# Designing a minibinder for a DUF4375 protein

The target is a DUF4375 domain-containing protein from Sphingomonas populi. Its binding site spans helices and loops, and includes an asparagine-containing patch and an acidic helix.

Target sequence: MKPSLRYRCRLYNKALIHPTPAWARLAAPPFALSEEMKTMSMPILLPEGALDEVDATVESFFSLVDAAIPGKVRWNTDGTDEVVNLYHALQYEGEVNNGGHDQYFHNQNGHTPVYVSALAGLRLIGALPYAELVEAMLSWAEDHPEETHGTLDSPVSPTLERLDERFFEISEERLVRKLVQEWLRRSPEVWAVPYDEFWATVFRYQGL

Starting 75-residue minibinder: MTLKELQKRHRKIYYRIMEALGKGEMSEETVRKFISELEEVIRELEDNFDLKFYRVKMLKSNAEGHIEFLKELLE

Here is the predicted structure of the unmutated complex.
């Protein structure tokens, strides 16, 4: 089953299809659960063979979680869902690769829960130099609010350009996507499923 | 043109694509114009920068991804 054109657009372009994640609005778990049920994890469904190649891993994982958040399949009461956090770490990498920290900040529109989730995901996979860049961006926004109101045609802050330089220096040695792939390969929650079953699951999460 | 300036040009093309998609203004002519602009970015990268460097390689990969998406709209 091929992804729809709208779905592929969503995969390449978070700005058009990145609603405020459901976890950003939640305050409580859905129900009182038994202690054993509270320790159960939801499986991470990936297509067979996706973990063999980093780009296939990222595409599959990102597609799954991007669908799961609005579908309320993933509950995130305080930004502690590791899977959602890894999704936001990948989103950070993708945004900076595409247009720098200026694009990342602009597209997230100062939405703090996204940055908190990205930081948690980066720390989870040991990407501490990247986490420092996100922290530095947030400090810049707090210290220089006059620089945060730019438009598409505004000059990029020299601070953000310096963060971009550091980002790509780190990327010559280690990639966020590779660290996420390594984390997923070790996760007992990952279940490999046939390609058609994977996409049927993604579409079901989207309500299609 | 520096790599920073080329990334900014690419980012501006990306935002214009997003704006056109949001307005429903993606005529075949507009789509082909975006493809041409992105192809120029790729040519600049190939002609003037070392593709072994991650920043160069990733900028090219992103531009190629946008072109691939845009070509699917023409189908």
């Amino acid at each position: 089953m091929k992804p729809s054109l709208r779905y592929r657009c969503r995969l390449y372009n978070k700005a058009l299809i990145h609603p405020t994640p459901a976890w950003a609005r939640l305050a409580a778990p859905p129900f009182a659960l038994s202690e054993e049920m509270k320790t159960m994890s939801m499986p991470i469904l990936l297509p067979e063979g996706a973990l063999d190649e980093v780009d296939a891993t990222v595409e599959s994982f990102f597609s799954l979680v991007d669908a799961a958040i609005p579908g309320k399949v993933r509950w995130n009461t305080d930004g502690t869902d590791e899977v959602v956090n890894l999704y936001h770490a990948l989103q950070y990498e993708g945004e900076v690769n595409n247009g720098g920290h200026d694009q990342y900040f602009h597209n997230q529109n100062g939405h703090t829960p996204v940055y908190v989730s990205a930081l948690a995901g980066l720390r989870l996979i040991g990407a501490l130099p990247y986490a420092e860049l996100v922290e530095a961006m947030l400090s810049w926004a707090e210290d220089h609010p006059e620089e945060t109101h730019g438009t598409l045609d505004s000059p990029v802050s020299p601070t953000l350009e310096r963060l971009d330089e550091r980002f790509f220096e780190i990327s010559e040695e280690r990639l966020v996507r590779k660290l996420v792939q390594e984390w997923l390969r070790r996760s007992p929650e990952v279940w490999a499923v046939p390609y058609d079953e994977f996409w049927a699951t993604v579409f079901r999460y989207q309500g299609l | 043109m520096t790599l920073k300036e080329l990334q900014k040009r690419h980012r501006k093309i990306y935002y214009r694509i997003m704006e056109a998609l949001g307005k429903g203004e993606m005529s075949e002519e507009t789509v082909r114009k975006f493809i041409s602009e992105l192809e120029e970015v790729i040519r600049e990268l190939e002609d003037n920068f070392d593709l072994k460097f991650y920043r160069v390689k990733m900028l090219k990969s992103n531009a190629e991804g946008h072109i691939e998406f845009l070509k699917e709209l023409l189908e």

All structures and binding outcomes here are computed predictions, not laboratory measurements. Each round makes replacements in the running best, initially the starting design, and is judged against it.

## Binder helix 3 and the target's asparagines

Round 1. Binder Met58 rests against target Asn97, while binder Gly65 has no steady partner. True or false: M58V+G65L would cost some predicted binding.

Result: False; predicted binding improves, and this becomes the running best. Val58 keeps the contact and Leu65 makes no steady one, so contacts do not explain the gain. Leucine may stabilize the helix better than glycine, but either replacement could be responsible.

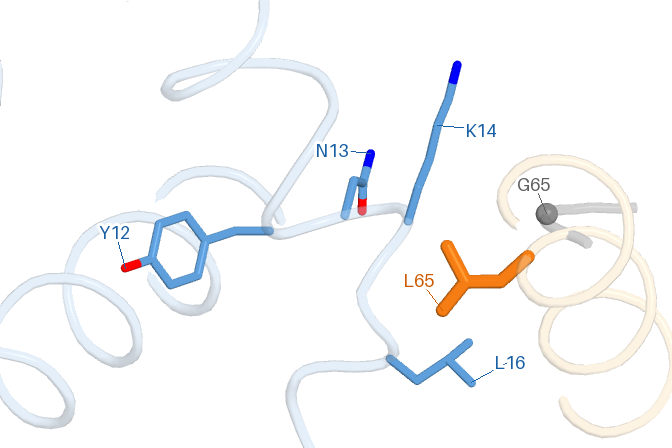
G65L is shown with the old residue in gray, the new in orange, and target Tyr12, Asn13, Lys14 and Leu16 in blue. Here and below, any dashes link polar atoms that lie close in one sampled model; some don't hold up in repeat predictions, and the text doesn't count them.

Round 2. Binder Val58 touches target Asn97, binder His66 hydrogen-bonds to target Asn98, and binder Met18 in helix 1 has no steady contact. Would M18V+V58Q+H66L hurt how the binder sticks?

Result: Yes, it is predicted to hurt badly. No reliable binding arrangement emerges. Leucine cannot make histidine's hydrogen bond, which may contribute.

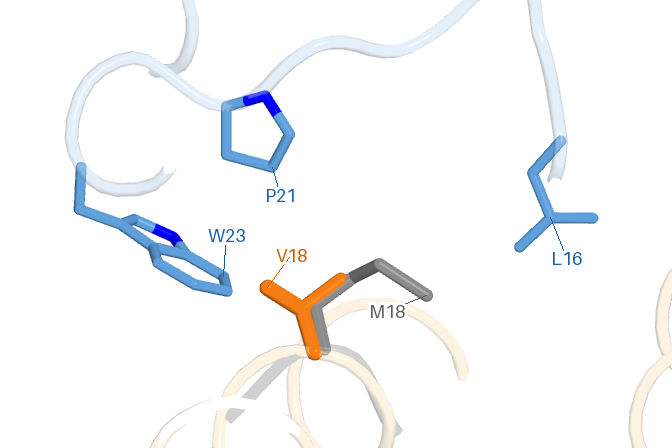
M18V is overlaid on the earlier pose, with target Leu16, Pro21 and Trp23.

## Binder helix 1 and the center of the site

Round 3. Binder Gln7 hydrogen-bonds to the backbone of target Val96; binder Phe69 in helix 3 lacks a steady partner. Would Q7N+F69D mature affinity?

Result: No, predicted affinity erodes sharply, and the binder's placement is uncertain. Asparagine may be too short to reach that backbone, and aspartate may suit helix 3 poorly.

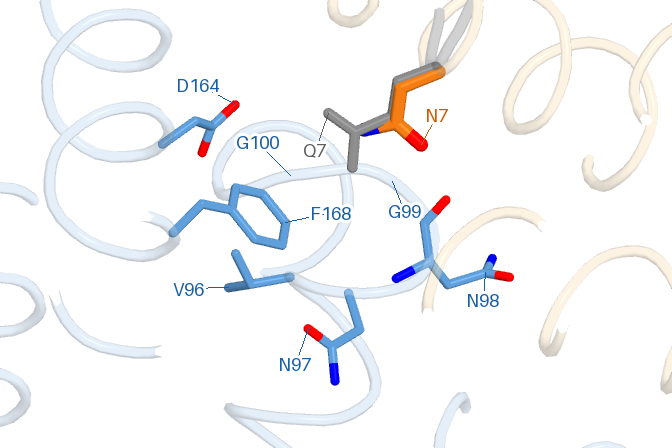
Q7N is overlaid on the earlier pose, with target Val96, Asn97 and Gly99.

Round 4. Binder Gln7 bonds to target Val96, binder Tyr14 lies against target Gln103, and the binder's loop residue Phe53 grazes target Glu172. After Q7I+Y14R+F53H, how well does it bind?

Result: Probably far less well, with no dependable pose. Losing the glutamine amide or the tyrosine ring could each matter.

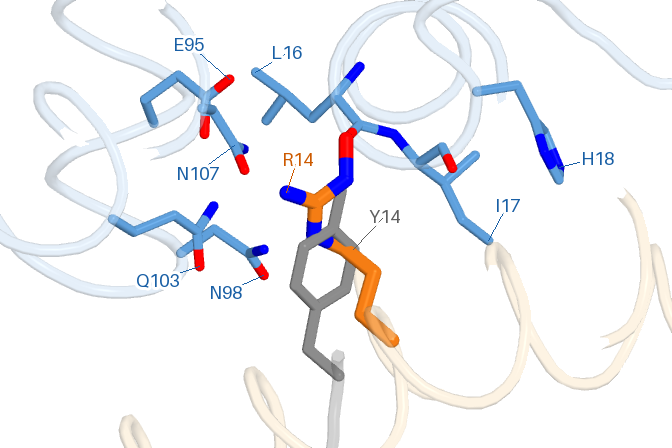
Y14R appears with target Leu16, Ile17 and Gln103.

Round 5. Binder Tyr15 touches target Gln103 and Leu152 and hydrogen-bonds to target Asn107. Binder Met18 and Lys71 make no steady contacts. True or false: Y15N+M18N+K71E would cost binding.

Result: True, much predicted binding is lost. Asn15 keeps only target Leu152, Asn18 and Glu71 find no partners, and binder Asn62 loses its bond to target Asn97. New contacts from binder Gln7 and Phe69 do not compensate. The missing aromatic ring is a plausible cause.

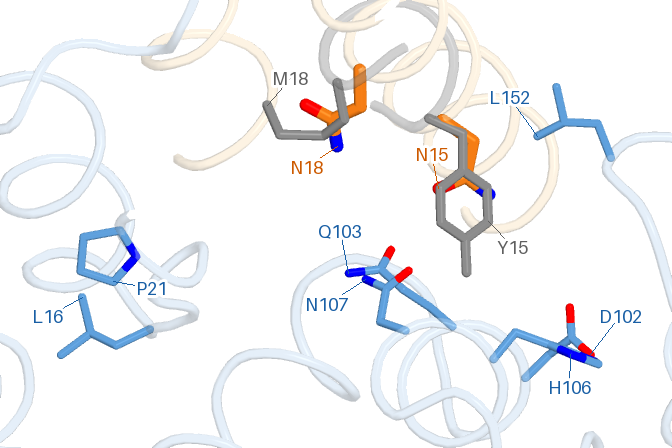
Y15N+M18N appears with target Gln103, Asn107 and Leu152.

Round 6. Binder Met18 has no steady partner, and binder Val58 meets target Asn97. Would M18K+V58M hurt binding?

Result: Yes, it is predicted to hurt. The pose shifts: Lys18 reaches target Tyr12 and Asn107, Met58 keeps target Asn97, and binder Tyr14 gains target Leu11 and Tyr12. The added contacts may simply belong to a less favorable pose.

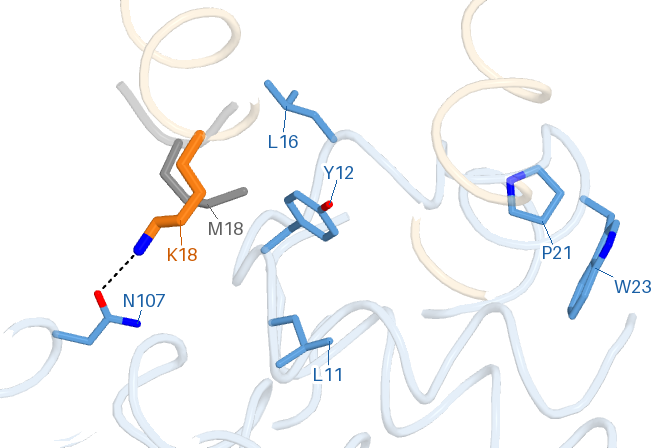
M18K appears with target Leu11, Tyr12 and Asn107.

Round 7. Binder Lys12 brushes target Leu152 and Asp153, while binder Tyr15 engages target Gln103, Asn107 and Leu152. Would K12F+Y15D count as affinity-maturing?

Result: No, computed affinity falls steeply, and no convincing complex forms. Aspartate removes the ring and brings negative charge toward an acidic region, either of which could be costly.

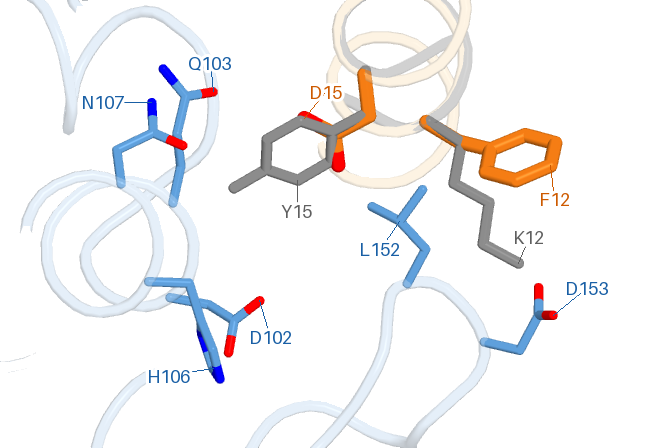
K12F+Y15D is overlaid on the earlier pose, with target Asp102, Leu152 and Asp153.

## The target's acidic helix

Round 8. In helix 3, binder Arg55 leans on target Phe168, and binder Glu72 just reaches target Arg10. How well does the binder hold after R55G+E72N?

Result: Probably much less well, and it cannot be placed reliably. Glycine has no side chain to lay against the aromatic ring and may also loosen the helix.

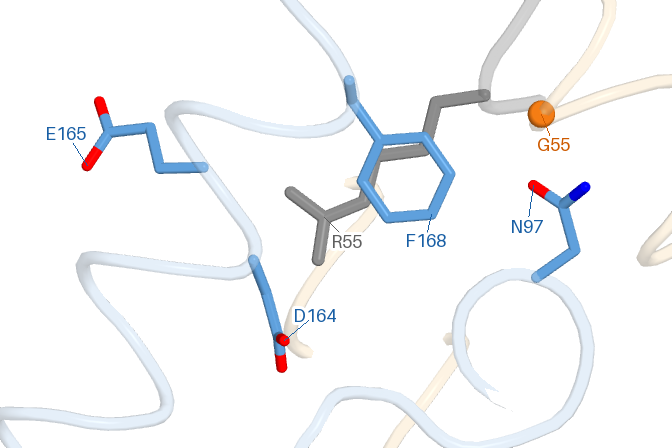
R55G appears with target Asp164, Glu165 and Phe168.

Round 9. Binder Gln7 bonds to target Val96, and binder Arg55 touches target Phe168. Binder Tyr54 lies against target Ser171 and Leu175, its backbone bonding to target Glu172. True or false: Q7R+Y54R+R55G would cost binding.

Result: True, the predicted loss is large. Arg7 now meets target Phe168, which Gly55 scarcely reaches. Arg54 keeps the old contacts but sits near target Arg177, so charge repulsion may add to the lost packing and hydrogen bond.

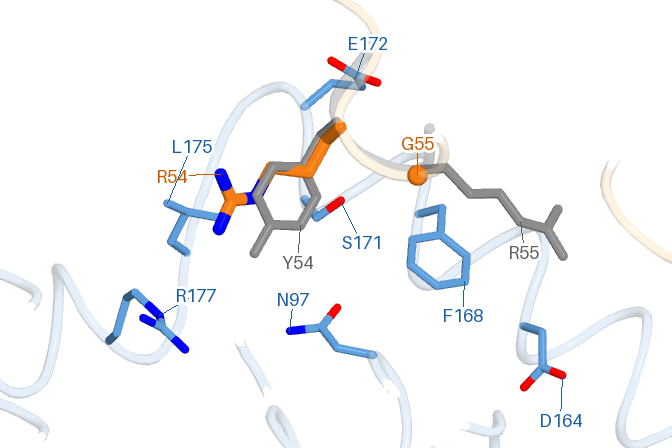
Y54R+R55G appears with target Phe168, Leu175 and Arg177.

Round 10. Binder Lys4 in helix 1 forms a salt bridge with target Glu165; binder Phe69 has no steady contact. Would K4Y+F69Y weaken the binder's grip?

Result: Yes, it is predicted to weaken greatly. Tyr4 hydrogen-bonds to target Glu161, and Tyr69 rests on target Tyr7. Tyrosine may suit this acidic patch less than lysine does, though its effect is not isolated.

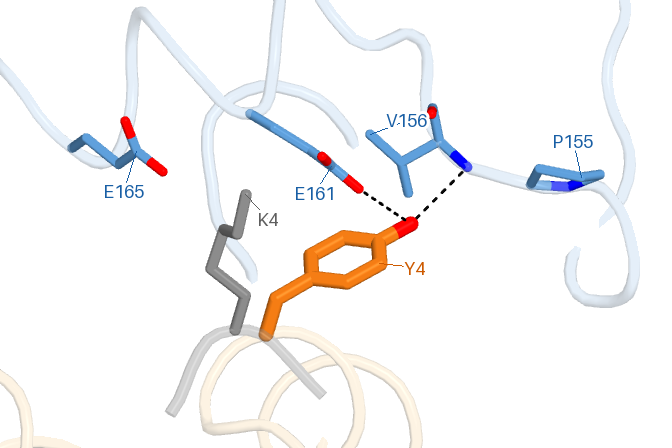
K4Y appears with target Val156, Glu161 and Glu165.

Round 11. Binder Lys4 pairs with target Glu165, binder Tyr14 touches target Gln103, and binder Leu65 lacks a steady partner. Would K4T+Y14I+L65A mature affinity?

Result: No, predicted affinity erodes. In a shifted pose, Thr4 meets target Glu161, while Ile14 and Ala65 only graze target Tyr12. Binder His10 and Arg11 lose target Asn98 and Gly99, respectively, suggesting poorer seating at the center.

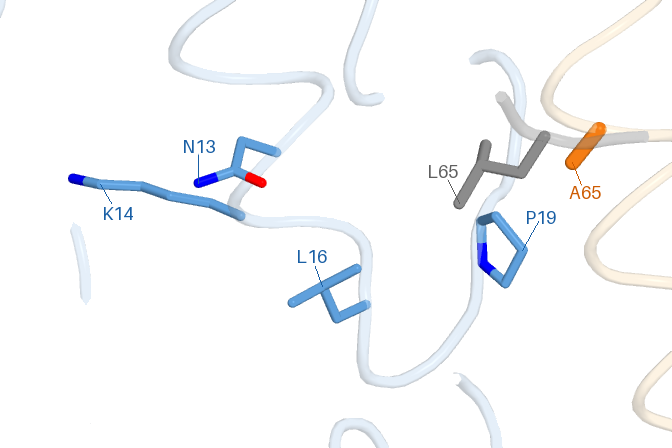
L65A appears with target Asn13, Lys14 and Leu16.

## Polar contacts and the end of binder helix 3

Round 12. Binder Arg11 touches target Gly99 and forms a salt bridge with target Asp102. Binder Gly22 has no steady contact, and binder Glu72 brushes target Arg10. After R11D+G22L+E72D, how well does it bind?

Result: Probably far less well; no trustworthy pose is found. Reversing the charge at position 11 likely turns attraction into repulsion.

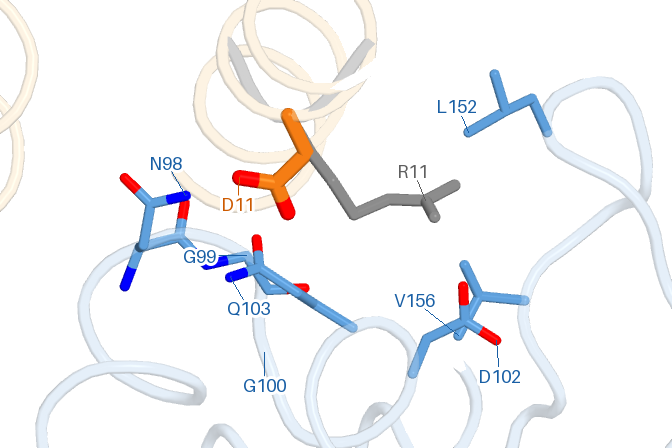
R11D is overlaid on the earlier pose, with target Gly99, Asp102 and Gln103.

Round 13. Binder Gln7 bonds to the backbone of target Val96, and binder Leu65 has no lasting contact. True or false: Q7E+L65D would cost binding.

Result: True, predicted binding drops sharply and the placement becomes uncertain. Glutamate cannot donate a hydrogen bond to a backbone carbonyl, and aspartate favors helices less than leucine; both may contribute.

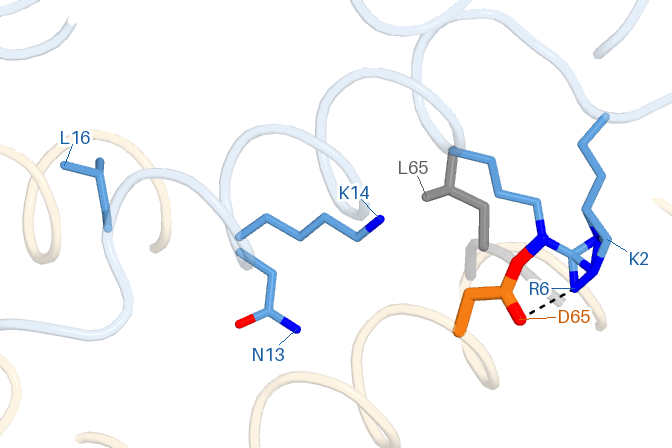
L65D appears with target Asn13, Lys14 and Leu16.

Round 14. Binder Lys12 lightly touches target Leu152 and Asp153; binder Glu68 and Phe69 lack steady partners. Would K12E+E68Y+F69Y hurt binding?

Result: No, likely no real effect, and the running best stays. The pose shifts, with Tyr69 against target Tyr12 and Ala15, and Glu12 and Tyr68 unengaged. Binder Lys4 loses its salt bridge while binder Arg11 gains one with target Asp164, so gains and losses may cancel.

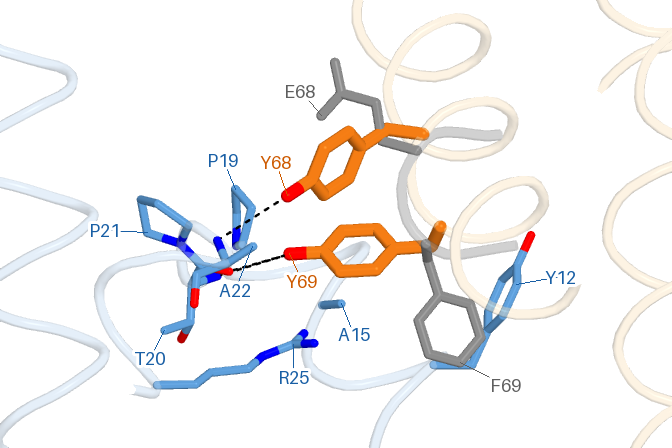
E68Y+F69Y appears with target Tyr12, Ala15 and Pro19.

## Around binder positions 15 and 62

Round 15. Binder Tyr15 engages target Gln103, Asn107 and Leu152, binder Asn62 bonds to the backbone of target Asn97, and binder Phe69 has no steady partner. Would Y15V+N62D+F69Y be affinity-maturing?

Result: No, predicted affinity erodes severely, leaving no reliable pose. Valine may be too small to stand in for the ring, and Asp62 lacks asparagine's hydrogen-bond donor.

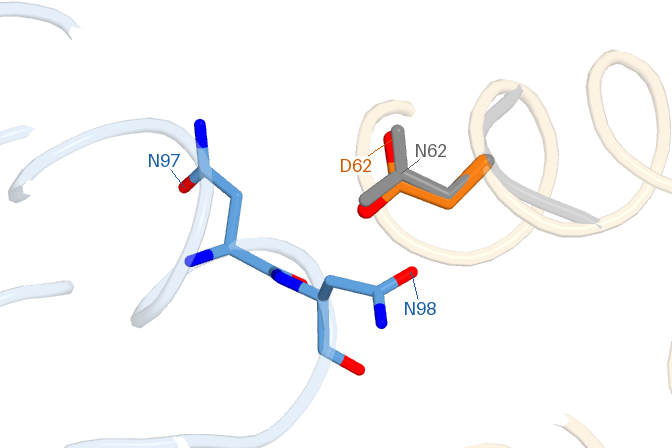
N62D is overlaid on the earlier pose, with target Asn97 and Asn98.

Round 16. Binder Tyr15 has those same partners, binder Glu19 has no steady one, and binder Val58 touches target Asn97. After Y15I+E19L+V58I, how well does it bind?

Result: Probably much less well, and its position is unresolved. Hydrophobicity alone may not suffice at position 15, although the other replacements could share the blame.

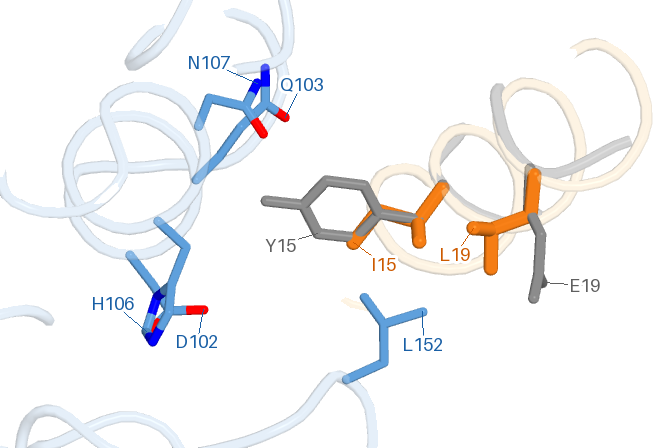
Y15I+E19L is overlaid on the earlier pose, with target Gln103, Asn107 and Leu152.

Round 17. Binder Asn62 bonds to target Asn97, while binder Met18 and Leu65 make no steady contacts. True or false: M18K+N62D+L65G would cost binding.

Result: True, predicted binding declines. The binder shifts, Lys18 reaches target Asn13 and Asn107, Asp62 bonds to target Asn98, and Gly65 skims target Ile17 and His18. Round 6 also combines Lys18 with a shift and a loss, hinting that this lysine favors a poorer pose.

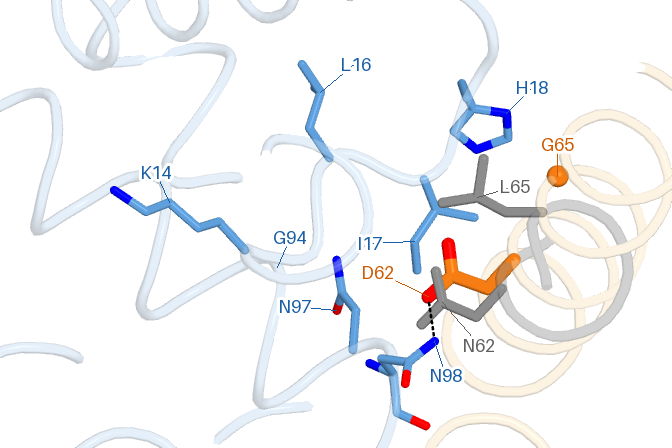
N62D+L65G appears with target Ile17, His18, Asn97 and Asn98.

Round 18. Binder Tyr15 touches target Gln103 and Leu152 and bonds to target Asn107; binder Met18 and Lys57 lack steady partners. Would Y15F+M18N+K57R hurt how the binder sticks?

Result: No, it is predicted to help, and this becomes the running best. Phe15 keeps target Leu152, Asn18 grazes target Ile17 and His18, and Arg57 has no steady contact. Binder Gln7 gains target Asn97 and Gly99, and binder Lys4 adds packing against target Glu165. Round 5 also carries Asn18, so the contrast suggests that position 15 needs its ring more than its hydroxyl, though no replacement is tested alone.

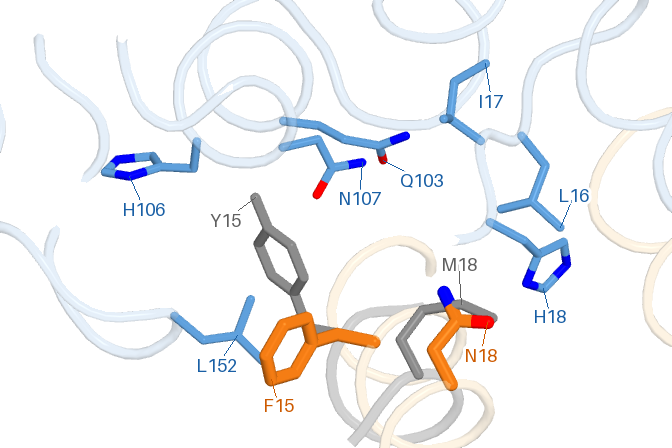
Y15F+M18N appears with target Ile17, His18 and Leu152.

## The whole interface

The overall best carries M58V+G65L from round 1 and Y15F+M18N+K57R from round 18. It is predicted to bind far better than the start, with a confidently modelled interface.

Final sequence: MTLKELQKRHRKIYFRINEALGKGEMSEETVRKFISELEEVIRELEDNFDLKFYRVRVLKSNAELHIEFLKELLE

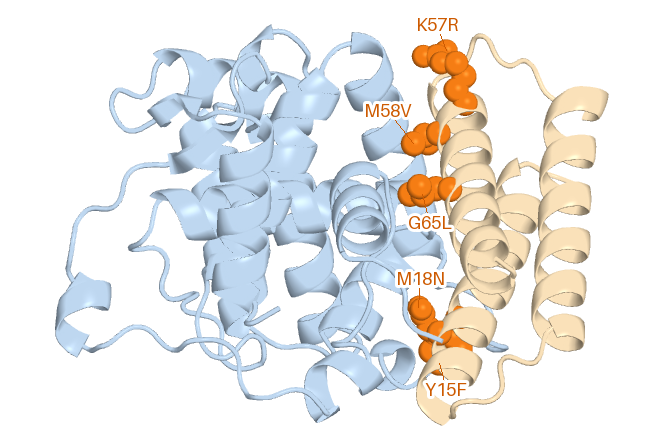
The final complex shows the target in pale blue, the binder in pale orange, and side chains that differ from the start as orange spheres.

Because every round combines replacements, preferences at single positions are inferences. On binder helix 1, the predictions favor positive charges facing target acids: Lys4 with Glu165, Arg11 with Asp102 and, less critically, Lys12 with Asp153. They also favor aromatic rings, with binder Tyr14 against target Leu16 and Gln103, and binder Phe15 against target Leu152.

At the center, they favor neutral hydrogen-bond donors, with binder Gln7, His10, Asn62 and His66 engaging the target from Val96 to Asn98. On helix 3, they favor side chains that offer packing surface. Binder Tyr54 and Arg55 cover target Phe168, and binder Val58 meets target Asn97. In the final model, hydrophobic binder Leu65 and Phe69 settle around target Tyr7.

The predictions argue against acids at binder positions 7, 11, 15 and 62, nonaromatic residues at 14 and 15, glycine at 55 or 65, lysine at 18, and positive charge beside target Arg177. They also give little reason to pursue extra contacts that come with a shift of the whole binder.